A binder for this site on the YCII-related domain-containing protein from Cyanobacteriota faced a problem of mixed chemistry. Helices placed charged side chains beside nonpolar ones, while neighbouring strands offered rings, amides and backbone groups. Covering such a surface displaces water, which is favorable over hydrocarbon but costly wherever a polar group is left without a partner.

Target sequence: MPWFIKRETLRCSGAKMRQTIAEHHDWVHRLRAEGVSISSGYLVDGQGTPGGGGLLLLQASDYRSAEALILQDPMVRSGQVDWQLHQWVAAVGQLNAT

Starting binder, a nanobody of 115 residues: QVQLQESGGGLVQAGGSLRLSCAASGSVSGFRMMTWYRQAPGKQREWVATMTNGGLTNYASSVEGRFTLSRDNAKNTVYLQMNSLKPEDTAVYYCNLRRSNRGYWGQGTQVTVSS

Here is the predicted structure of the unmutated complex.
């Protein structure tokens, strides 16, 4: 099953997004309980400083199916993130996210 | 590049109807999805409805059965038909168009529903 990457950056301060982030984590937990391969995190620099934005890794049957899942994401529904969705196509190795 | 303009907002009594338009300066035939959001004063922005380029539509539960999306590719415009309006629908309505993995926002149109 293909892997997809959703990158996002906030359009507003992170302090205003605390509740939405919590809802996002709950949504990811529910999908995982349903058997969806999905993981959520954020990106830090070489000093461990946040600011690289959010990263969501998910499996779906195709790009359209991944988009349908992303439309449910509380972060996306808030209208407060800019986001991009790409398929990760393995050239060497494989993702093993559990 | 792509510029979006919402229109069709205004003041309407409860139970009334409005039709919002989101007009794009570029072609809407190249979009992947068009989404309406709304934001009432003092509240978080919320998702209202999404249309994909394949014509599939999804609605928030609070508006399902009352609001309908449609498009006119010749006019580069997506419409939101709002029927059976309630005071709780009062908000600024924004459209967002996604093309080539990039989203574009309009400036919003005010909808006010009086009781």
């Amino acid at each position: 099953m293909p892997w997809f990457i959703k990158r996002e950056t906030l359009r507003c301060s992170g302090a205003k997004m605390r509740q939405t982030i919590a809802e996002h984590h709950d949504w990811v937990h529910r999908l995982r309980a349903e058997g969806v391969s999905i993981s959520s995190g954020y990106l830090v620099d070489g000093q461990g400083t946040p600011g690289g934005g959010g990263l969501l890794l998910l499996q779906a049957s195709d790009y359209r199916s991944a988009e349908a899942l992303i439309l449910q994401d509380p972060m996306v529904r808030s209208g407060q993130v800019d986001w991009q969705l790409h398929q990760w196509v393995a050239a060497v190795g494989q993702l093993n996210a559990t | 590049q792509v510029q979006l303009q919402e229109s069709g907002g205004g003041l309407v009594q409860a139970g009334g109807s409005l039709r919002l338009s989101c007009a794009a300066s570029g072609s809407v035939s190249g979009f992947r999805m068009m989404t309406w959001y709304r934001q009432a004063p003092g509240k978080q922005r919320e998702w209202v409805a999404t249309m994909t380029n394949g014509g599939l539509t999804n609605y928030a539960s609070s508006v399902e059965g009352r609001f309908t999306l449609s498009r006119d590719n010749a006019k580069n415009t997506v419409y939101l038909q709002m029927n059976s309006l309630k005071p709780e629908d009062t908000a600024v309505y924004y459209c967002n168009l996604r093309r080539s993995n990039r989203g574009y926002w309009g400036q919003g149109t005010q909808v006010t529903v009086s009781s």

Every structure and every effect on binding described here came from computation, and none from experiment. Residues are numbered sequentially along each chain, without an antibody numbering scheme. Each candidate was made from, and compared with, the best design so far, called the incumbent.

## Candidate 1: R32K

Our calculations indicated that R32K disfavored complex formation. In the binder's first complementarity-determining region (CDR1), Arg32 had rested against target Tyr63 and formed a salt bridge with target Glu67. Lysine kept the charge but lacked the flat guanidinium group. The variant could not be placed reliably, so the cause remained unclear, although positive charge alone was evidently insufficient.

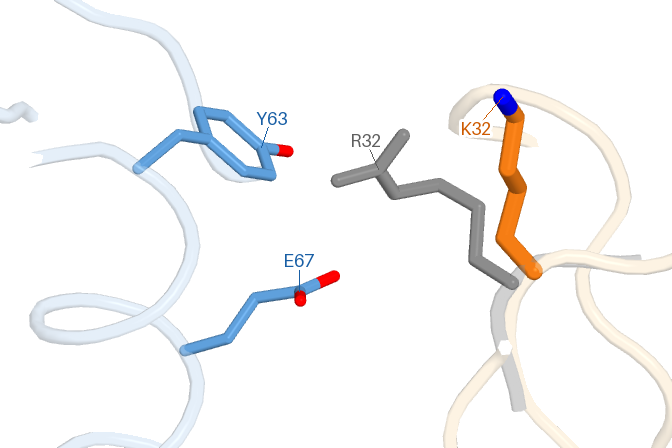
R32K is shown with target Tyr63 and Glu67, the old side chain in gray, the new in orange and the target's residues in blue. Throughout, dashed lines are the polar contacts of just the one model drawn; a bond that most other predictions lack is treated as absent in the text.

## Candidate 2: N53S

Computed against the incumbent, N53S was essentially flat for binding and was not kept. Binder Asn53, in CDR2, had no persistent partner on the target, so exchanging small polar side chains plausibly mattered little. The variant's pose was uncertain, however.

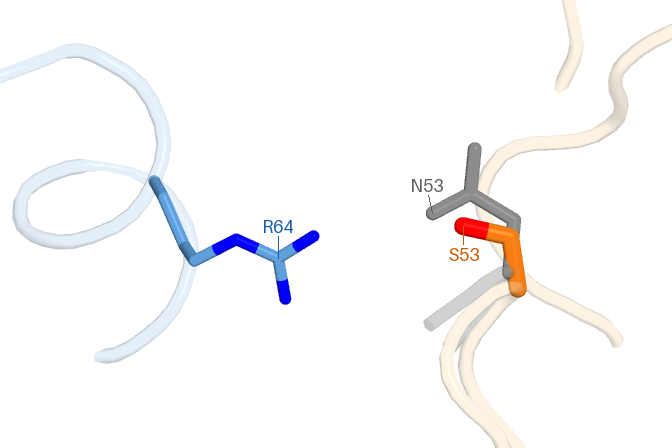
N53S is shown with target Arg64.

## Candidate 3: R32K, M33F, N101D

On this prediction, R32K, M33F and N101D together would make binding weaker. Binder Met33 in CDR1 had lain against target Glu67 and Leu71. Binder Asn101 in CDR3 had contacted target Gln84 and Leu85, hydrogen-bonding to the Leu85 backbone and to target His86. Phenylalanine added rigid bulk and aspartate removed a hydrogen-bond donor, but no dependable pose emerged, and R32K had already been unfavorable alone.

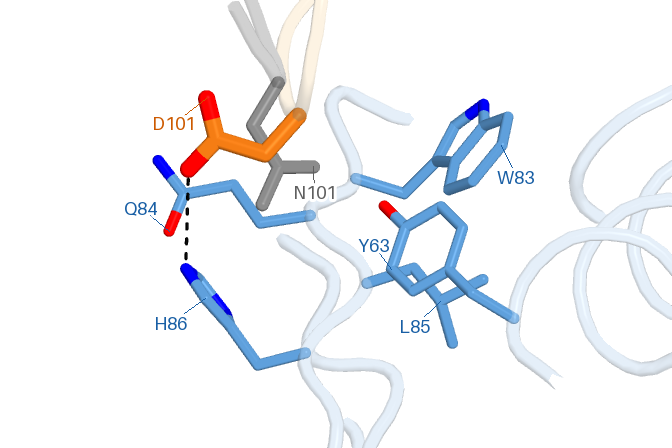
N101D is shown with target Tyr63, Trp83, Gln84, Leu85 and His86.

## Candidate 4: R32N, M33N, R98L

The variant carrying R32N, M33N and R98L, modelled with the target, was seemingly a weaker binder. Binder Arg98 in CDR3 had leaned on target Trp83 and hydrogen-bonded to its backbone, a bond that a leucine side chain cannot make. The asparagines also removed a charge and a nonpolar side chain from CDR1. With the complex unresolved, no single mutation could be blamed.

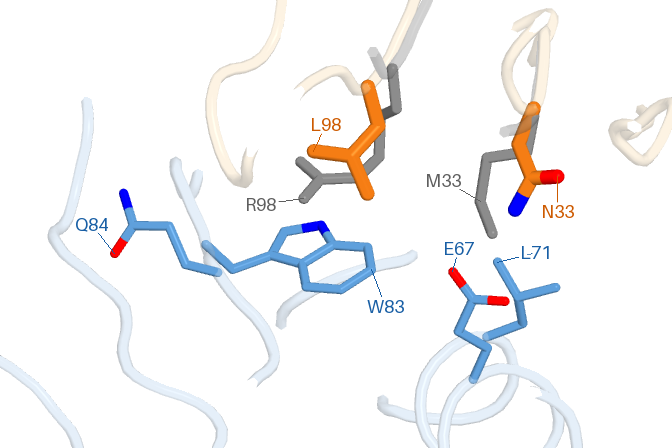
R98L and M33N, laid onto the earlier design's pose, are shown with target Glu67, Leu71, Trp83 and Gln84.

## Candidate 5: R32K, T50R, R98V

R32K, T50R and R98V left the binder's predicted hold looser than the incumbent's. Binder Thr50 in CDR2 had sat against target Leu71, a nonpolar neighbour that might ill suit a long, charged arginine. Valine lacked the reach and donors of binder Arg98. These remained conjectures, since the pose was unreliable and R32K was again present.

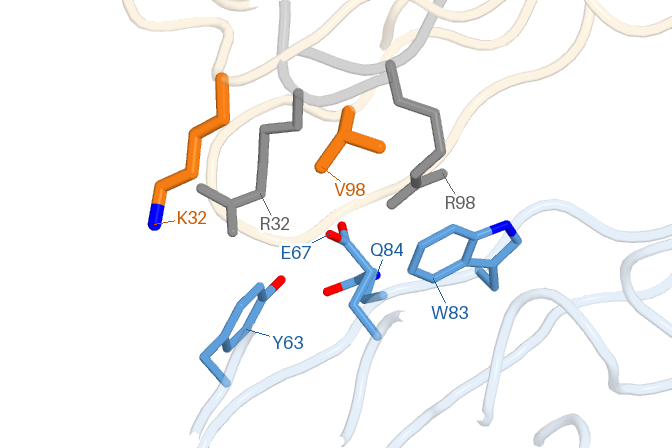
R32K and R98V are shown with target Tyr63, Glu67, Trp83 and Gln84.

## Candidate 6: N53S, N58M, N101F

Our calculations indicated that N53S, N58M and N101F together favored complex formation, and this candidate became the incumbent. In the binder's CDR2, Ser53 stayed out of steady contact, whereas Met58 reached target Leu71, supplying a nonpolar contact that asparagine had not made. Binder Phe101 gave up the hydrogen bonds to target Leu85 and His86, lying instead along Asp82, Trp83 and Gln84 and pairing backbones with Trp83.

The pose shifted as well. Binder Tyr37 gained a hydrogen bond to the target Gly79 backbone, the binder Gly54 backbone gained one to target Arg64, and binder Leu56 met target Ala68, while binder Trp105 left target Arg11. The improvement could be credited only to the combination.

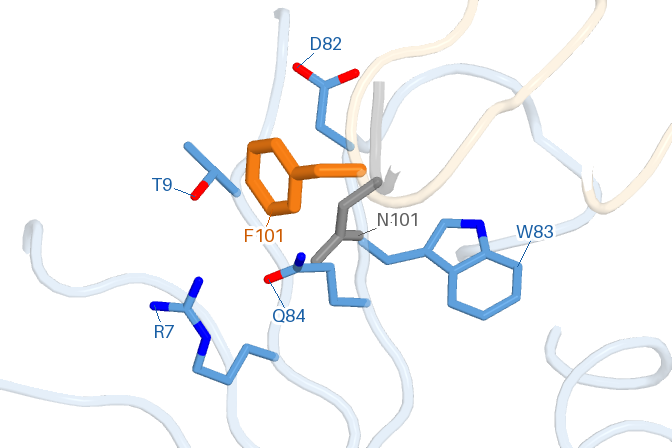
N101F, with the old binder laid onto the new pose, is shown with target Arg7, Thr9, Asp82, Trp83 and Gln84.

## Candidate 7: R32H, L56W, S100Y

Computed against the new incumbent, R32H, L56W and S100Y were strongly negative for binding. Binder Arg32 had engaged target Tyr63 and Glu67, binder Leu56 in CDR2 had contacted target Ala68, and binder Ser100 in CDR3 had grazed target Trp83 and Gln84. Histidine is shorter than arginine and mostly uncharged, and the two larger rings may have crowded the interface, but there was no trustworthy pose to confirm this.

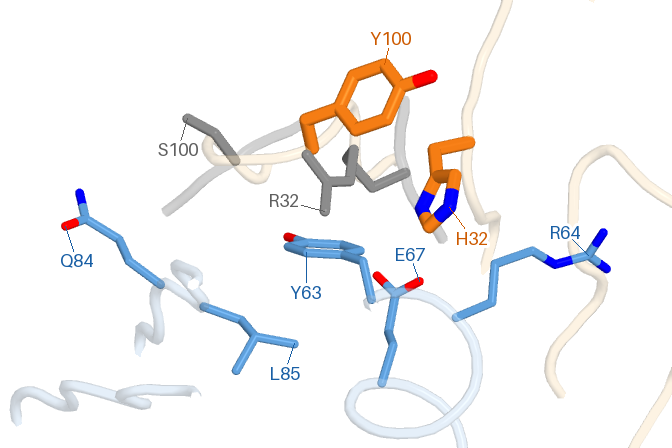
R32H and S100Y are shown with target Tyr63, Arg64, Glu67, Gln84 and Leu85.

## Candidate 8: M33S

On this prediction, M33S would make binding stronger, and it was carried forward. Binder Met33 had pressed against target Glu67, Leu71 and Trp83, whereas serine only brushed Leu71. The binder moved, settling its Arg32 against target Glu67 and its Arg45 against target Gly79, though near the like charge of target Arg11. The contacts recently gained by binder Tyr37, Gly54 and Leu56 disappeared. A smaller side chain may have permitted better seating, since the contacts alone did not explain the gain.

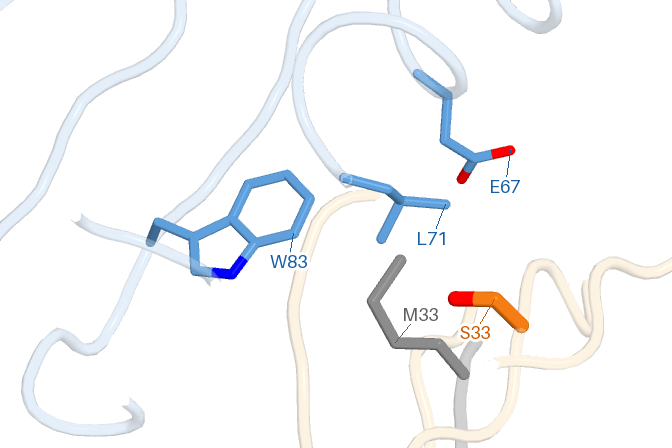
M33S is shown with target Glu67, Leu71 and Trp83.

## Candidate 9: T50L, R98K, F101Y

Modelled with the target, the variant carrying T50L, R98K and F101Y appeared a far weaker binder. The mutations altered the residues facing target Leu71, Trp83 and the stretch from Gln84 to His86, respectively. Two looked conservative, yet lysine offers fewer hydrogen-bond donors than arginine, and tyrosine adds a hydroxyl needing room and a partner. No convincing pose was found, and the effects could not be separated.

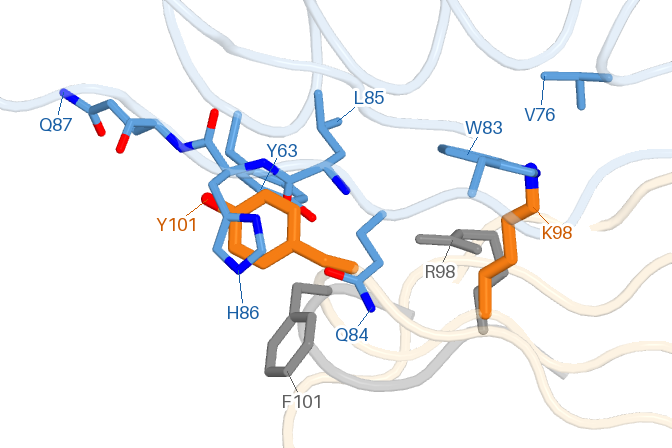
F101Y and R98K, laid onto the earlier design's pose, are shown with target residues including Trp83, Gln84, Leu85 and His86.

## Candidate 10: S100T, F101G, R102P

S100T, F101G and R102P loosened the binder's predicted hold. Binder Phe101 had covered target Gln84 and His86 and paired backbones with Leu85, but glycine merely skimmed Gln84. The backbone hydrogen bond from binder position 100 to target Tyr63 vanished, and position 102 remained marginal. Binder Arg98 traded its bond to the target Trp83 backbone for a salt bridge with target Glu67. Flexible glycine beside constrained proline may have reshaped CDR3 at a cost the new ion pair did not repay.

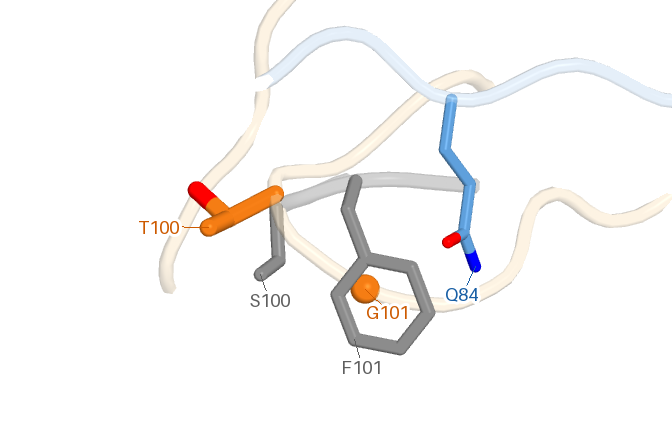
F101G and S100T, with the old binder laid onto the new pose, are shown with target Gln84.

## Candidate 11: F101N

Our calculations indicated that F101N greatly favored complex formation, and this reversion became the incumbent. Binder Asn101 kept contact with target Gln84 and recovered its hydrogen bonds to His86 and the Leu85 backbone. Binder Arg45 withdrew from target Arg11 and Gly79, perhaps easing repulsion, and binder Ser100 lost its bond to target Tyr63.

An amide, able both to donate and to accept hydrogen bonds, apparently suited this strand better than a phenyl ring. Phenylalanine had arrived in a successful combination without necessarily contributing to its success.

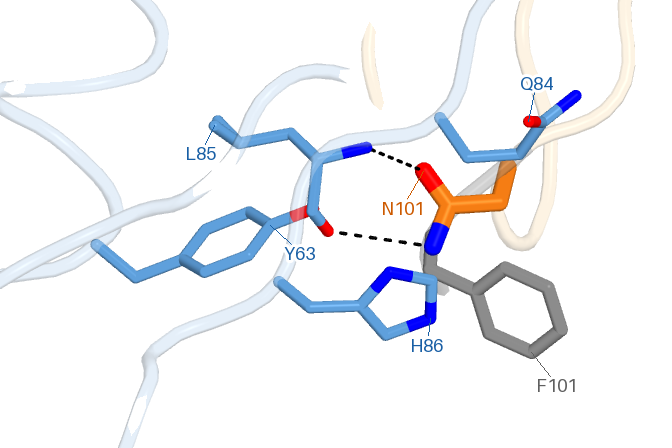
F101N is shown with target Tyr63, Gln84, Leu85 and His86.

## Candidate 12: G54S

Computed against the incumbent, G54S was about neutral for binding and was not retained. Binder Gly54 in CDR2 had no lasting contact, while serine reached target Arg64. Touching a flexible, charged side chain may have offered little net benefit.

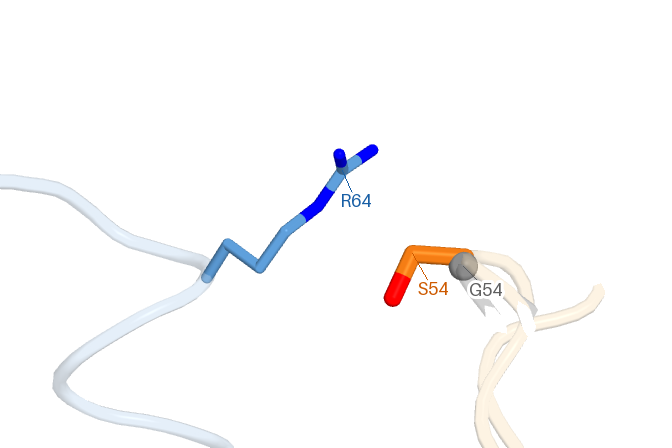
G54S is shown with target Arg64.

## Candidate 13: G54A

On this prediction, G54A would make binding scarcely different, so glycine stayed. Binder Ala54 also met target Arg64. That neither serine nor alanine helped suggested a tolerant position where an extra contact carried little weight.

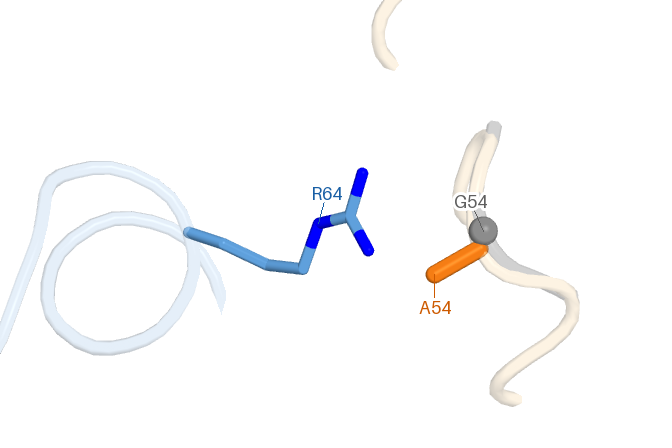
G54A is shown with target Arg64.

## Candidate 14: N101W

The N101W variant, modelled in the complex, was seemingly a much weaker binder. Tryptophan lay against target Gln84 and His86 but forfeited the hydrogen bonds from binder Asn101 to target Leu85 and His86. As with phenylalanine, aromatic surface appeared a poor substitute for well-placed polar groups.

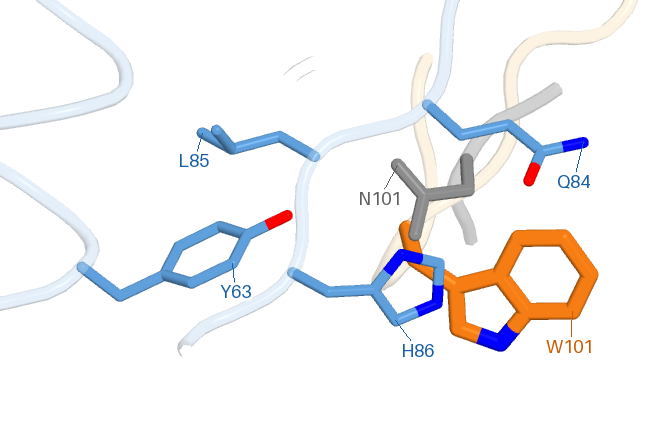
N101W is shown with target Tyr63, Gln84, Leu85 and His86.

## Candidate 15: R98I

R98I left the binder's predicted hold far looser. This candidate isolated binder Arg98, previously changed only alongside other residues. Short, branched isoleucine could not reproduce its hydrogen bond to the target Trp83 backbone and probably could not match its packing there. That explanation rested on the incumbent's contacts, because the variant had no well-defined pose.

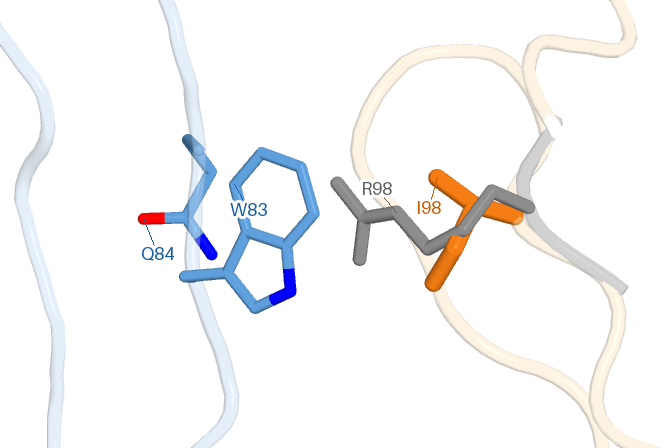
R98I, laid onto the earlier design's pose, is shown with target Trp83 and Gln84.

## Candidate 16: R32Y

Our calculations indicated that R32Y was roughly neutral toward complex formation, and the incumbent stood. Tyrosine made no stable contact, abandoning target Tyr63 and the salt bridge to Glu67. Meanwhile binder Phe31 met target Arg64, and binder Thr52 met target Ala68 and Leu71. This packing may have compensated, making the salt bridge dispensable in this background.

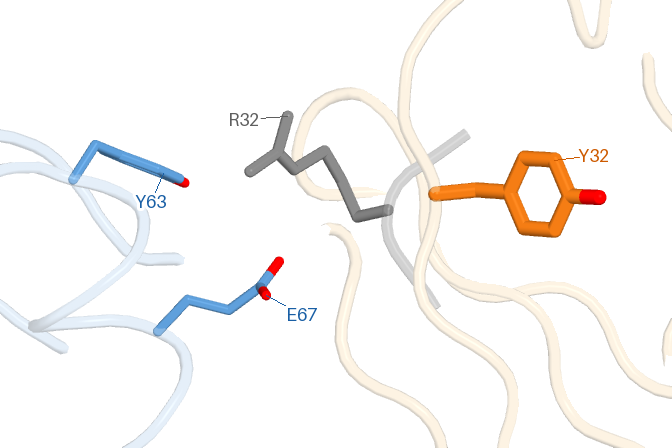
R32Y is shown with target Tyr63 and Glu67.

## Candidate 17: S33D

Computed against the incumbent, S33D was negative for binding. Aspartate contacted target Leu71 more fully than serine had, but brought a negative charge close to target Glu67, against which binder Arg32 no longer packed. Repulsion plausibly outweighed the additions: binder Thr52 against target Leu71, binder Asn101 against target Leu85, and a hydrogen bond from binder Ser53 to target Glu67.

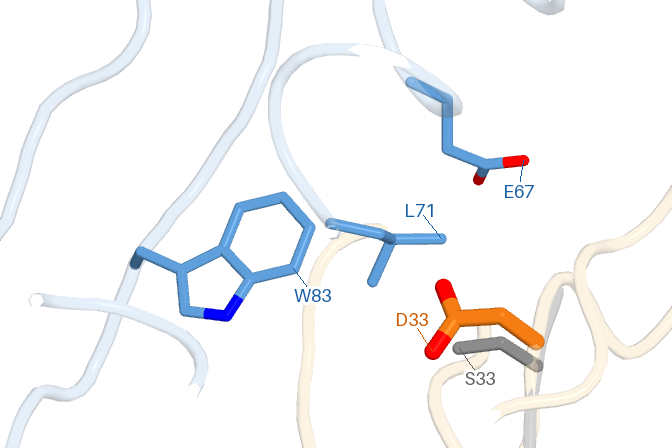
S33D is shown with target Glu67, Leu71 and Trp83.

## The final design

Candidate 11 was the best overall, with predicted binding far better than at the start and a confidently modelled interface. It differed from the starting nanobody by M33S, N53S and N58M.

Final sequence: QVQLQESGGGLVQAGGSLRLSCAASGSVSGFRSMTWYRQAPGKQREWVATMTSGGLTMYASSVEGRFTLSRDNAKNTVYLQMNSLKPEDTAVYYCNLRRSNRGYWGQGTQVTVSS

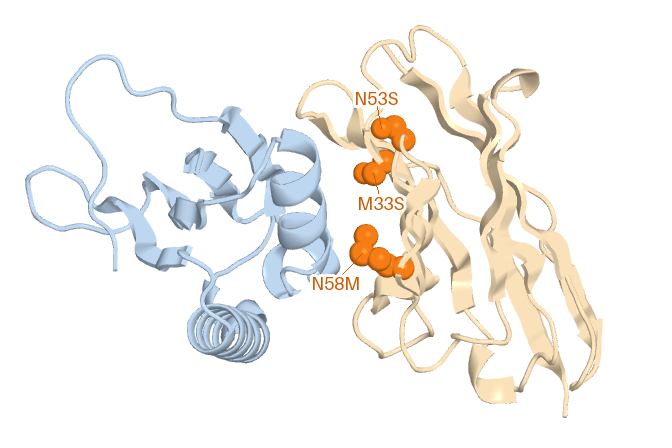
The whole final complex is shown with the target in pale blue, the binder in pale orange and the side chains that differ from the start as orange spheres.

## What the target asked of a binder

Along the target's strand, the predictions favored precise polar partners: binder Arg98 for target Trp83 and its backbone, and binder Asn101 for the target Leu85 backbone and His86. Single mutations supported both choices strongly.

On the helical surface, they favored a small, uncharged serine at binder position 33, with binder Thr50 and Met58 against target Leu71, although methionine's contribution was never isolated. Binder Arg32 paired with target Tyr63 and Glu67; lysine served less well there, while tyrosine was tolerated in a later background. The binder's framework completed the interface, with Tyr37, Trp47 and Trp105 meeting the target's Val76, Arg77 and Gly79 patch, but these residues were never varied. Binder positions 53 and 54 were largely indifferent to the small residues tried.

The predictions argued against large aromatic side chains at binder position 101, an aliphatic replacement for Arg98, and a negative charge at position 33, beside the target's Glu67.